# Substitutions in a nanobody designed against a Pichia GSKIP domain-containing protein

The starting design was a 126-residue nanobody (VHH) modelled against a mostly helical surface of a GSKIP domain-containing protein from Pichia.

Target sequence: MSEVFCLKEYQFIVDNYTKLKYLEPLITKIELVKSDHSSSHLKVTWIEQVSERVFVDHEGWYVNPSEKYPTFEALAMKRSGGYHVKWGEALTERLNELDQLESD

Starting design: QVQLQESGGGLVAAGGSLRLSCAASGNIFNISLMGWYRQAPGKERELVASIANFDTTNYADSVKGRFTISRDNAKNTVYLAMASLKPEDTAVYYCAALKVPILTSRNPGTEATAYWGQGTQVTVSS

Predicted starting complex, target first:
């Protein structure tokens, strides 16, 4: 998988969690770390206040390369119990927002 | 385009039970949340229960312990089991579904979209 493709995947995740209000509460901080000496990655601080390096390749998303997940959300569910708990709440809040807009 | 069809509403005595069903059809991939809302006469529509992909559930405080939401993925159907019904549960119950963007680099700008059923009446007599 090319470095350009991985960087695009990382940037898309960063954009979602920094620009979409209903997703912001799921993760404390997320940033793309570009490196000339090693693979680029995401530095993710979970709501438990623990930071991890998150990678993507053609087999999926991982913290540990022996355990890869098909989506970033699947990885986050495994790595952060708080993310799992808040996932349904975040989606429900978004649906409530859309309900209010449609009632106009 | 997603179509939602509710069933199972009706008239029931206080203390009784009902089970609502909501079948989803059409372009149903990427539905990330399904749920039930209700609207009583003269009131705003309010969340009753929801179930997300990854199976986390949420309930309004007024129904906790009495209502249970569940999903049958093979049938693309969500259920609301309602027990210990009270006259204040009387409302039109609406099924809702939410699609959110798939997290991929290839789907920029796709916004969350909500779909609503036509509603089913639940009436609880005292």
């Amino acid at each position: 998988m090319s470095e350009v493709f991985c960087l695009k995947e990382y940037q898309f995740i960063v954009d979602n969690y920094t620009k979409l209000k209903y997703l912001e509460p799921l993760i404390t901080k997320i940033e793309l770390v570009k490196s000339d000496h090693s693979s680029s990655h995401l530095k993710v601080t979970w709501i438990e206040q623990v930071s991890e390096r998150v990678f993507v390749d053609h087999e999926g998303w991982y913290v540990n390369p022996s355990e890869k997940y098909p989506t970033f959300e699947a990885l986050a569910m495994k790595r952060s119990g708080g993310y799992h708990v808040k996932w349904g709440e975040a989606l429900t809040e978004r649906l409530n927002e859309l309900d209010q807009l449609e009632s106009d | 385009q997603v179509q939602l069809q509710e069933s199972g509403g009706g008239l029931v005595a206080a203390g009784g039970s009902l089970r609502l069903s909501c079948a989803a059809s059409g372009n149903i991939f990427n539905i990330s949340l399904m749920g039930w809302y209700r609207q009583a006469p003269g009131k705003e529509r309010e969340l009753v229960a929801s179930i997300a992909n990854f199976d986390t559930t949420n309930y309004a405080d007024s129904v906790k312990g009495r209502f249970t939401i569940s999903r049958d993925n093979a049938k693309n159907t969500v259920y609301l089991a309602m027990a210990s019904l009270k006259p204040e549960d009387t409302a039109v119950y609406y099924c809702a579904a939410l699609k959110v963007p798939i997290l991929t680099s290839r789907n920029p700008g796709t916004e969350a979209t909500a779909y609503w059923g036509q509603g089913t009446q639940v009436t609880v007599s005292s």

All structures and effects on binding described here were computed, not measured. Residues are numbered sequentially along each chain, not by an antibody scheme.

Binder Leu33, Tyr37, Leu47, Leu98 and Ala114 covered a helical stretch of the target that presented Leu91, Thr92, Leu95 and Leu98. Alongside, binder Arg45 formed a salt bridge with target Asp99, while binder Tyr37, Ser50 and Trp116 hydrogen-bonded to target Asn96, Thr92 and Glu102, respectively. In CDR2, Asn53 and Phe54 met target Trp87. CDR3 reached toward the target's N-terminus, with binder Leu103 among target Phe12, Ile13, Asn16, Tyr17 and Glu73, and binder Ser105 hydrogen-bonded to target Glu9.

## p.Leu33Arg and p.Asn58Asp

The mutant carrying p.Leu33Arg in CDR1 and p.Asn58Asp in CDR2 ranked far worse than the starting design, which remained the running best. It could not be placed reliably on the target. Binder Leu33 had rested against target Leu91 and Leu95, a nonpolar patch probably ill-suited to arginine. Binder Asn58 had only grazed the target near Glu89, which might repel an aspartate.

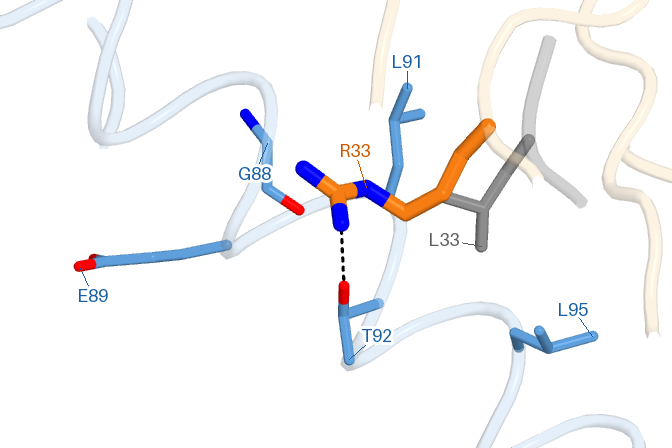
The p.Leu33Arg site, with the old side chain gray, the new one orange, and target residues including Leu91, Thr92 and Leu95 blue. The close-ups each come from a single predicted structure, whose polar contacts are dashed; a bond that most other predictions lack is treated as absent in the text.

## p.Leu33Gly, p.Thr104Tyr and p.Ser105Tyr

Combining p.Leu33Gly with the CDR3 substitutions p.Thr104Tyr and p.Ser105Tyr was expected to hurt binding severely. No dependable pose emerged. Glycine removed the side chain that had covered target Leu91 and Leu95, and two bulky rings may have disturbed the loop where binder Ser105 had hydrogen-bonded to target Glu9.

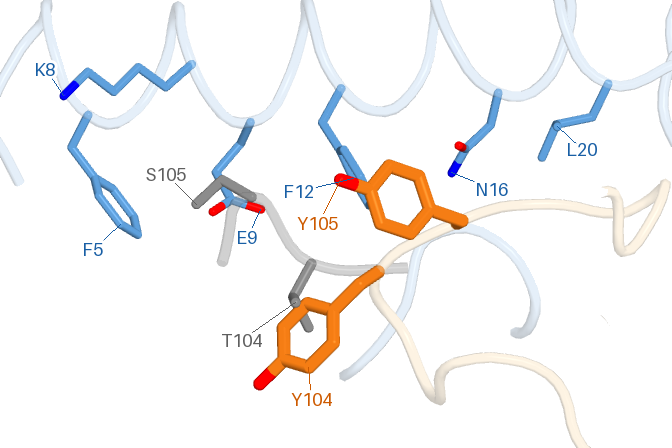
Substitutions p.Ser105Tyr and p.Thr104Tyr, overlaid on the earlier pose near target Lys8, Glu9 and Phe12.

## p.Gly109Asn and p.Thr110Val

With p.Gly109Asn and p.Thr110Val in CDR3, the design ranked far better and became the running best. Neither position had made steady contact before, and binder Asn109 still made none. Binder Val110, however, lay against target Phe12 and Leu20, although binder Val100 lost contact with target Tyr22. Replacing threonine's hydroxyl with a methyl group plausibly suited this nonpolar surface, but an effect of Asn109 on loop shape could not be excluded.

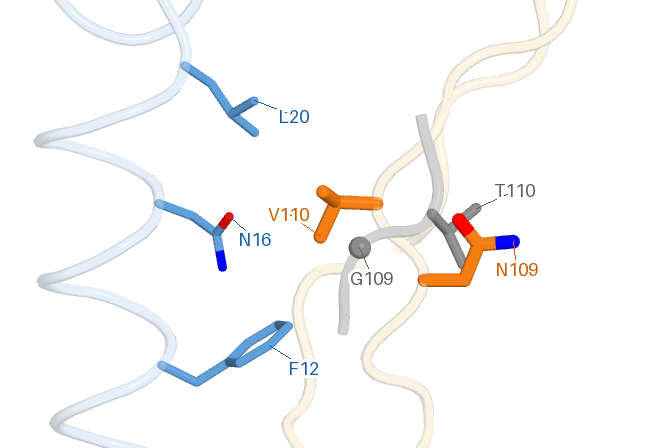
Substitutions p.Thr110Val and p.Gly109Asn, with target Phe12, Asn16 and Leu20.

## p.Phe54Gly, p.Asn58Gln and p.Ala112Pro

Adding p.Phe54Gly, p.Asn58Gln and p.Ala112Pro was expected to help, and all three were carried forward in the running best. Binder position 54 gave up its ring contacts with target Met77 and Trp87 but kept a backbone hydrogen bond to target His84. Binder position 58 exchanged target Glu89 for Thr92. In CDR3, Pro112 retained alanine's contact with target Arg94 and added target Tyr22, which binder Val100 also regained. Losses elsewhere included a hydrogen bond from binder Thr56 to the backbone of target Gly88. Proline may have stiffened the loop while adding nonpolar surface, though its contribution was not isolated.

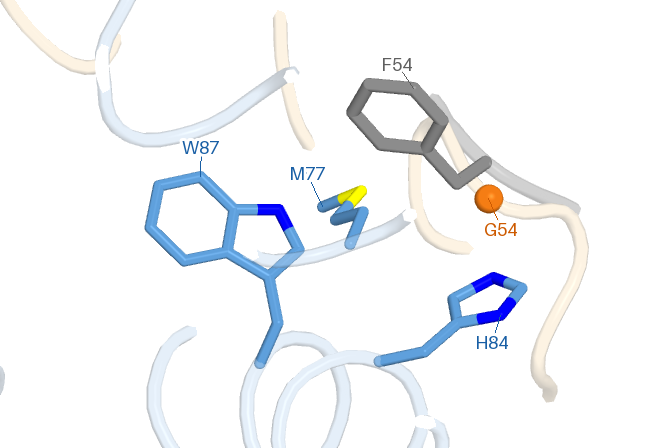
The p.Phe54Gly site beside target Met77, His84 and Trp87.

## p.Asn53Leu, p.Thr56Lys and p.Pro112Thr

Together, p.Asn53Leu, p.Thr56Lys and p.Pro112Thr ranked far worse than the running best. The pose was uncertain, leaving only the former contacts as a guide. A leucine side chain could not reproduce the hydrogen bond from binder Asn53 to target Trp87, and threonine lacked the ring that had met target Tyr22 and Arg94. Binder Thr56 had been only marginally involved.

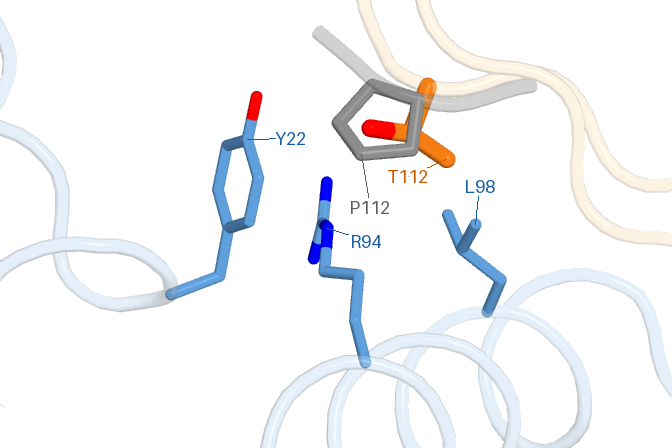
Substitution p.Pro112Thr, superimposed on the earlier pose with target Tyr22, Arg94 and Leu98.

## p.Gly54Tyr, p.Thr104Ser and p.Ala114Leu

The mutant with p.Gly54Tyr, p.Thr104Ser and p.Ala114Leu ranked worse. Locally it gained contacts: binder Tyr54 touched target Met77 and hydrogen-bonded to target Glu73, and binder Leu114 reached target Leu95 as well as Leu98. Binder Ser104 preserved the hydrogen bond that threonine made to target Glu9 in the running best. However, binder Tyr37 lost its bond to the backbone of target Asn96, and binder Val100 left target Trp87. The larger side chains may have gained their contacts at the expense of the surrounding fit.

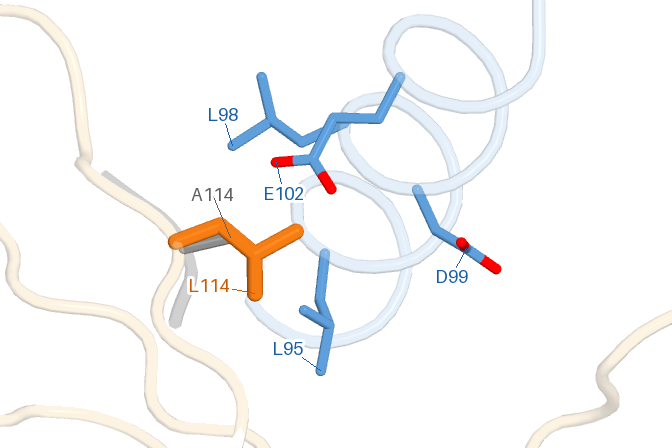
The p.Ala114Leu site with target Leu95, Leu98, Asp99 and Glu102.

## p.Thr104His, p.Arg106Leu and p.Pro112Leu

The CDR3 substitutions p.Thr104His, p.Arg106Leu and p.Pro112Leu were expected to hurt greatly. Binder His104 lacked the hydrogen bond to target Glu9, and Leu106 met target Phe12 where arginine had met target Phe5. Binder Leu103 and Val110 both lost target Phe12, suggesting a rearranged loop. Binder Leu112 kept proline's partners, though not its backbone constraint.

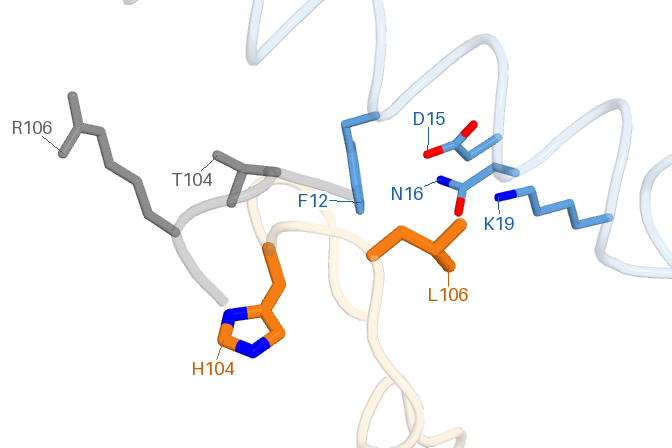
Substitutions p.Arg106Leu and p.Thr104His near target Phe12, Asp15, Asn16 and Lys19, with the old binder overlaid on the new pose.

## p.Asn53Glu, p.Leu98His and p.Ser105Lys

Introducing p.Asn53Glu, p.Leu98His and p.Ser105Lys gave a mutant that ranked far worse. Its position on the target was unresolved. Binder Leu98 had sat against target Leu91, where a polar histidine was probably a poor match. The other substitutions put long, charged side chains in place of short ones that had hydrogen-bonded to target Trp87 and Glu9.

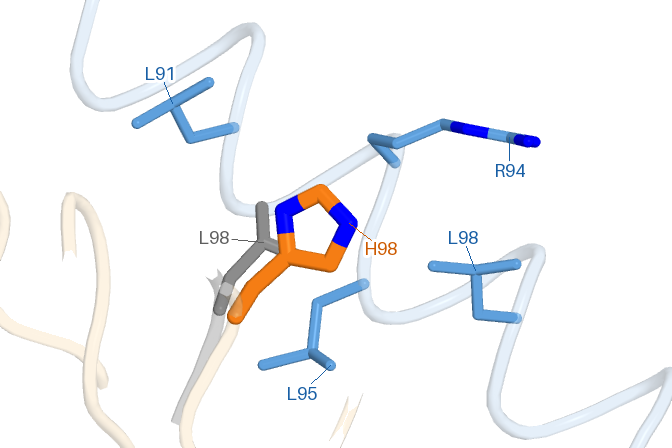
Binder substitution p.Leu98His, laid onto the earlier pose with target Leu91, Arg94, Leu95 and Leu98.

## p.Leu33Arg and p.Leu103Tyr

Pairing p.Leu33Arg with p.Leu103Tyr was expected to hurt badly. The complex could not be modelled with confidence. Arginine again replaced the partner of target Leu91 and Leu95, while tyrosine may have been too large for the space binder Leu103 had filled beside target Phe12, Ile13, Asn16 and Tyr17.

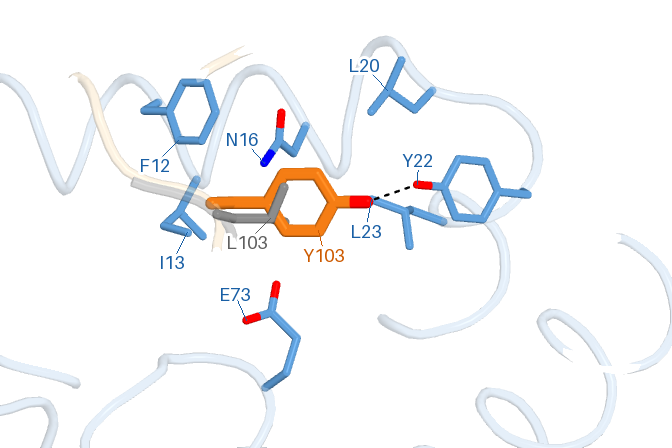
The p.Leu103Tyr site with target residues including Phe12, Ile13, Asn16 and Glu73.

## p.Gln58Leu, p.Val100Ile and p.Leu103Phe

The combination of p.Gln58Leu, p.Val100Ile and p.Leu103Phe ranked far worse. The nanobody shifted, taking its Leu33 from target Leu91 and Leu95 to target His84 and Trp87. Binder Leu58 met target His84 and Val85 instead of Thr92, Ile100 lost target Tyr22 and Leu91, and Phe103 traded target Ile13 for Leu23 and Glu73. The added hydrophobic contacts apparently did not compensate for the displacement.

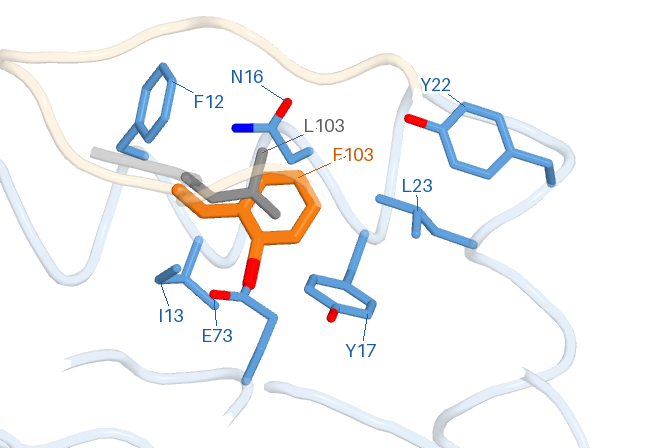
The p.Leu103Phe site with target residues including Phe12, Tyr17, Leu23 and Glu73.

## p.Leu103Phe and p.Arg106Tyr

A mutant bearing p.Leu103Phe and p.Arg106Tyr also ranked far worse. Binder Phe103 kept target Phe12 and Asn16 but not Ile13 or Tyr17, and Tyr106 found no stable partner to replace target Phe5. Binder Val100 lost target Trp87 and Leu91, so the aromatic pair seemed to unseat more of CDR3 than its own positions.

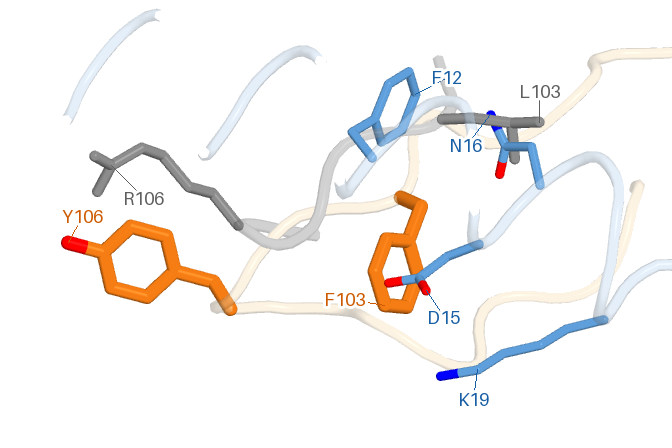
Substitutions p.Leu103Phe and p.Arg106Tyr near target Phe12, Asp15, Asn16 and Lys19, with the old binder superimposed on the new pose.

## p.Leu33Arg, p.Asn53Asp and p.Ser105Val

Binding was expected to suffer greatly from p.Leu33Arg, p.Asn53Asp and p.Ser105Val. No reliable arrangement was obtained. Besides a charge facing target Leu91 and Leu95, possible causes were a new carboxylate beside target Trp87 and the removal of the serine hydroxyl that had bonded to target Glu9.

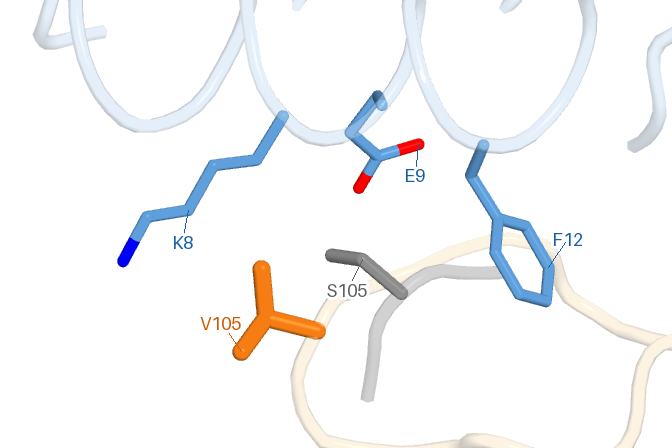
The p.Ser105Val site with target Lys8, Glu9 and Phe12.

## p.Gln58Asn and p.Thr104Ser

The reversion p.Gln58Asn, made with p.Thr104Ser, ranked worse. The shorter binder Asn58 only brushed target Thr92, on which glutamine had rested. Binder Ser104 still hydrogen-bonded to target Glu9, but Leu103 lost target Phe12 and Val110 lost its backbone hydrogen bond to target Tyr22. Glutamine's reach, threonine's support of the loop, or both may have mattered.

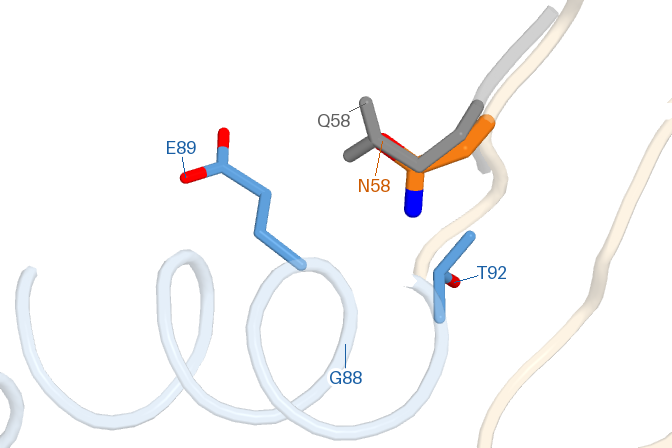
The p.Gln58Asn site with target Gly88, Glu89 and Thr92.

## p.Leu33Gln and p.Thr104Glu

With p.Leu33Gln and p.Thr104Glu, the design ranked far worse. Its modelled placement was too doubtful to interpret. Glutamine, although uncharged, was probably too polar for target Leu91 and Leu95, and glutamate would have replaced a hydrogen-bond donor to target Glu9 with a like charge.

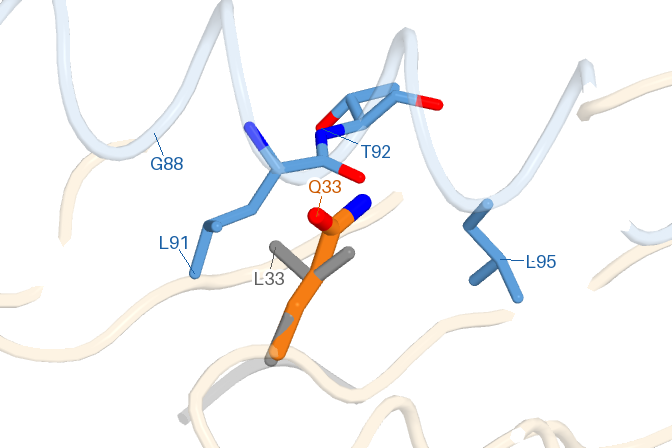
Substitution p.Leu33Gln, overlaid on the earlier pose with target Gly88, Leu91, Thr92 and Leu95.

## p.Leu103Phe and p.Ser105Thr

The pair p.Leu103Phe and p.Ser105Thr was expected to hurt. Binder Thr105 preserved serine's hydrogen bonding to target Glu9, whereas Phe103 exchanged target Ile13 and Tyr17 for Leu23 and Glu73. Binder Val100 lost target Tyr22 and Trp87, and the backbone bond from binder Val110 to target Tyr22 disappeared. These changes pointed more to the phenylalanine, without clearing the threonine.

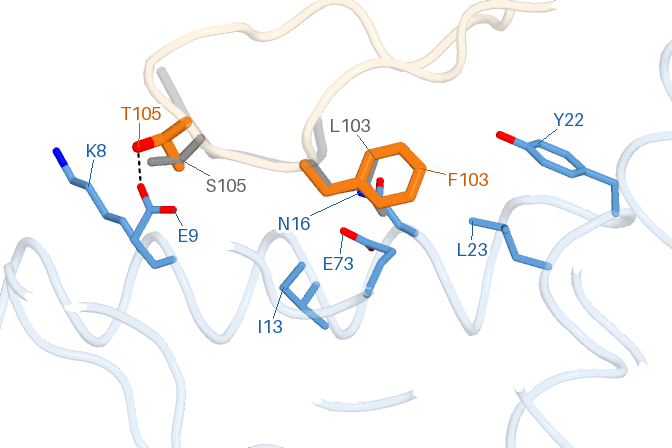
Substitutions p.Leu103Phe and p.Ser105Thr, with target residues including Glu9, Ile13, Leu23 and Glu73.

## p.Ser105Tyr and p.Pro112Phe

The mutant with p.Ser105Tyr and p.Pro112Phe ranked far worse. Binder Tyr105 kept the backbone hydrogen bond to target Glu9 but lost the side-chain one, presumably because its hydroxyl lay too far out. Binder Phe112 added target Leu91 to proline's contacts, yet binder Tyr37, Gly54 and Gln58 lost interactions with target Asp99, His84 and Thr92, respectively.

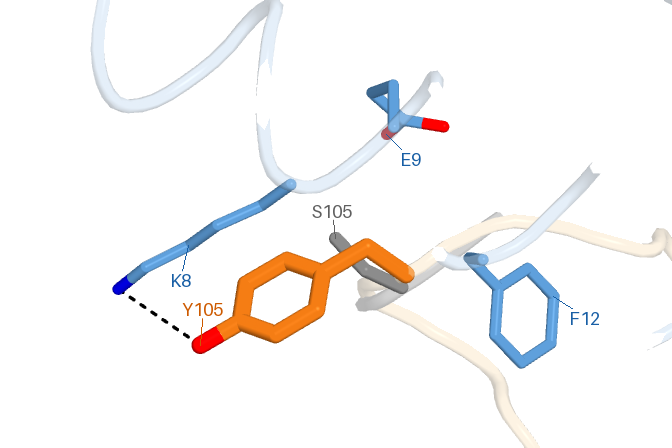
The p.Ser105Tyr site with target Lys8, Glu9 and Phe12.

## The resulting design

The best design overall carried p.Phe54Gly, p.Asn58Gln, p.Gly109Asn, p.Thr110Val and p.Ala112Pro. It ranked far better than the start, and its interface was predicted with confidence.

Final design: QVQLQESGGGLVAAGGSLRLSCAASGNIFNISLMGWYRQAPGKERELVASIANGDTTQYADSVKGRFTISRDNAKNTVYLAMASLKPEDTAVYYCAALKVPILTSRNPNVEPTAYWGQGTQVTVSS

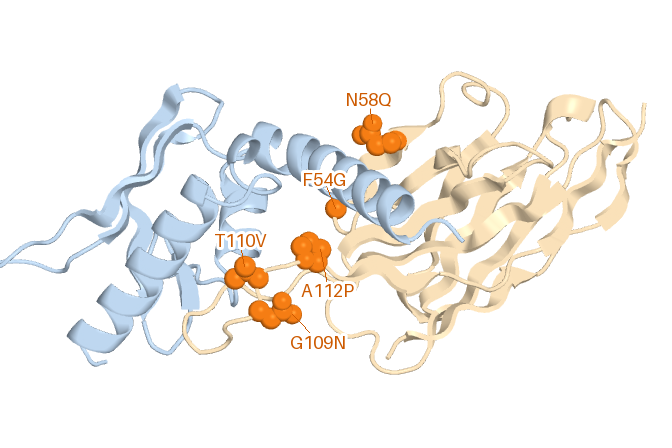
The whole final complex, with the target pale blue, the binder pale orange and side chains that differ from the start as orange spheres.

## What this target wants from a binder

The predictions favored compact nonpolar side chains on two target surfaces. Binder Leu33, Leu98 and Val100 covered the patch formed by target Trp87, Leu91 and Leu95, while binder Leu103 and Val110 covered target Phe12, Ile13, Tyr17 and Leu20. Binder Pro112 lay between them, against target Tyr22 and Arg94.

Around these patches, the favored design placed small hydroxyl side chains at binder positions 104 and 105 for target Glu9, Asn53 for target Trp87, and Ser50 and Gln58 for target Thr92. Binder Arg45 and Glu111 formed salt bridges with target Asp99 and Arg94, and framework Tyr37 and Trp116 supplied both packing and hydrogen bonds, although these four were never varied.

The predictions disfavored every mutant with a polar residue or glycine at binder position 33, an aromatic ring at 103, or a replacement for Asn53 or Pro112, as well as those with large or charged residues at 104 or 105. Because substitutions always came in groups, these preferences remained inferences. Overall, the predictions favored preserving the fit on both surfaces over adding bulk, which often gained a local contact while losing others.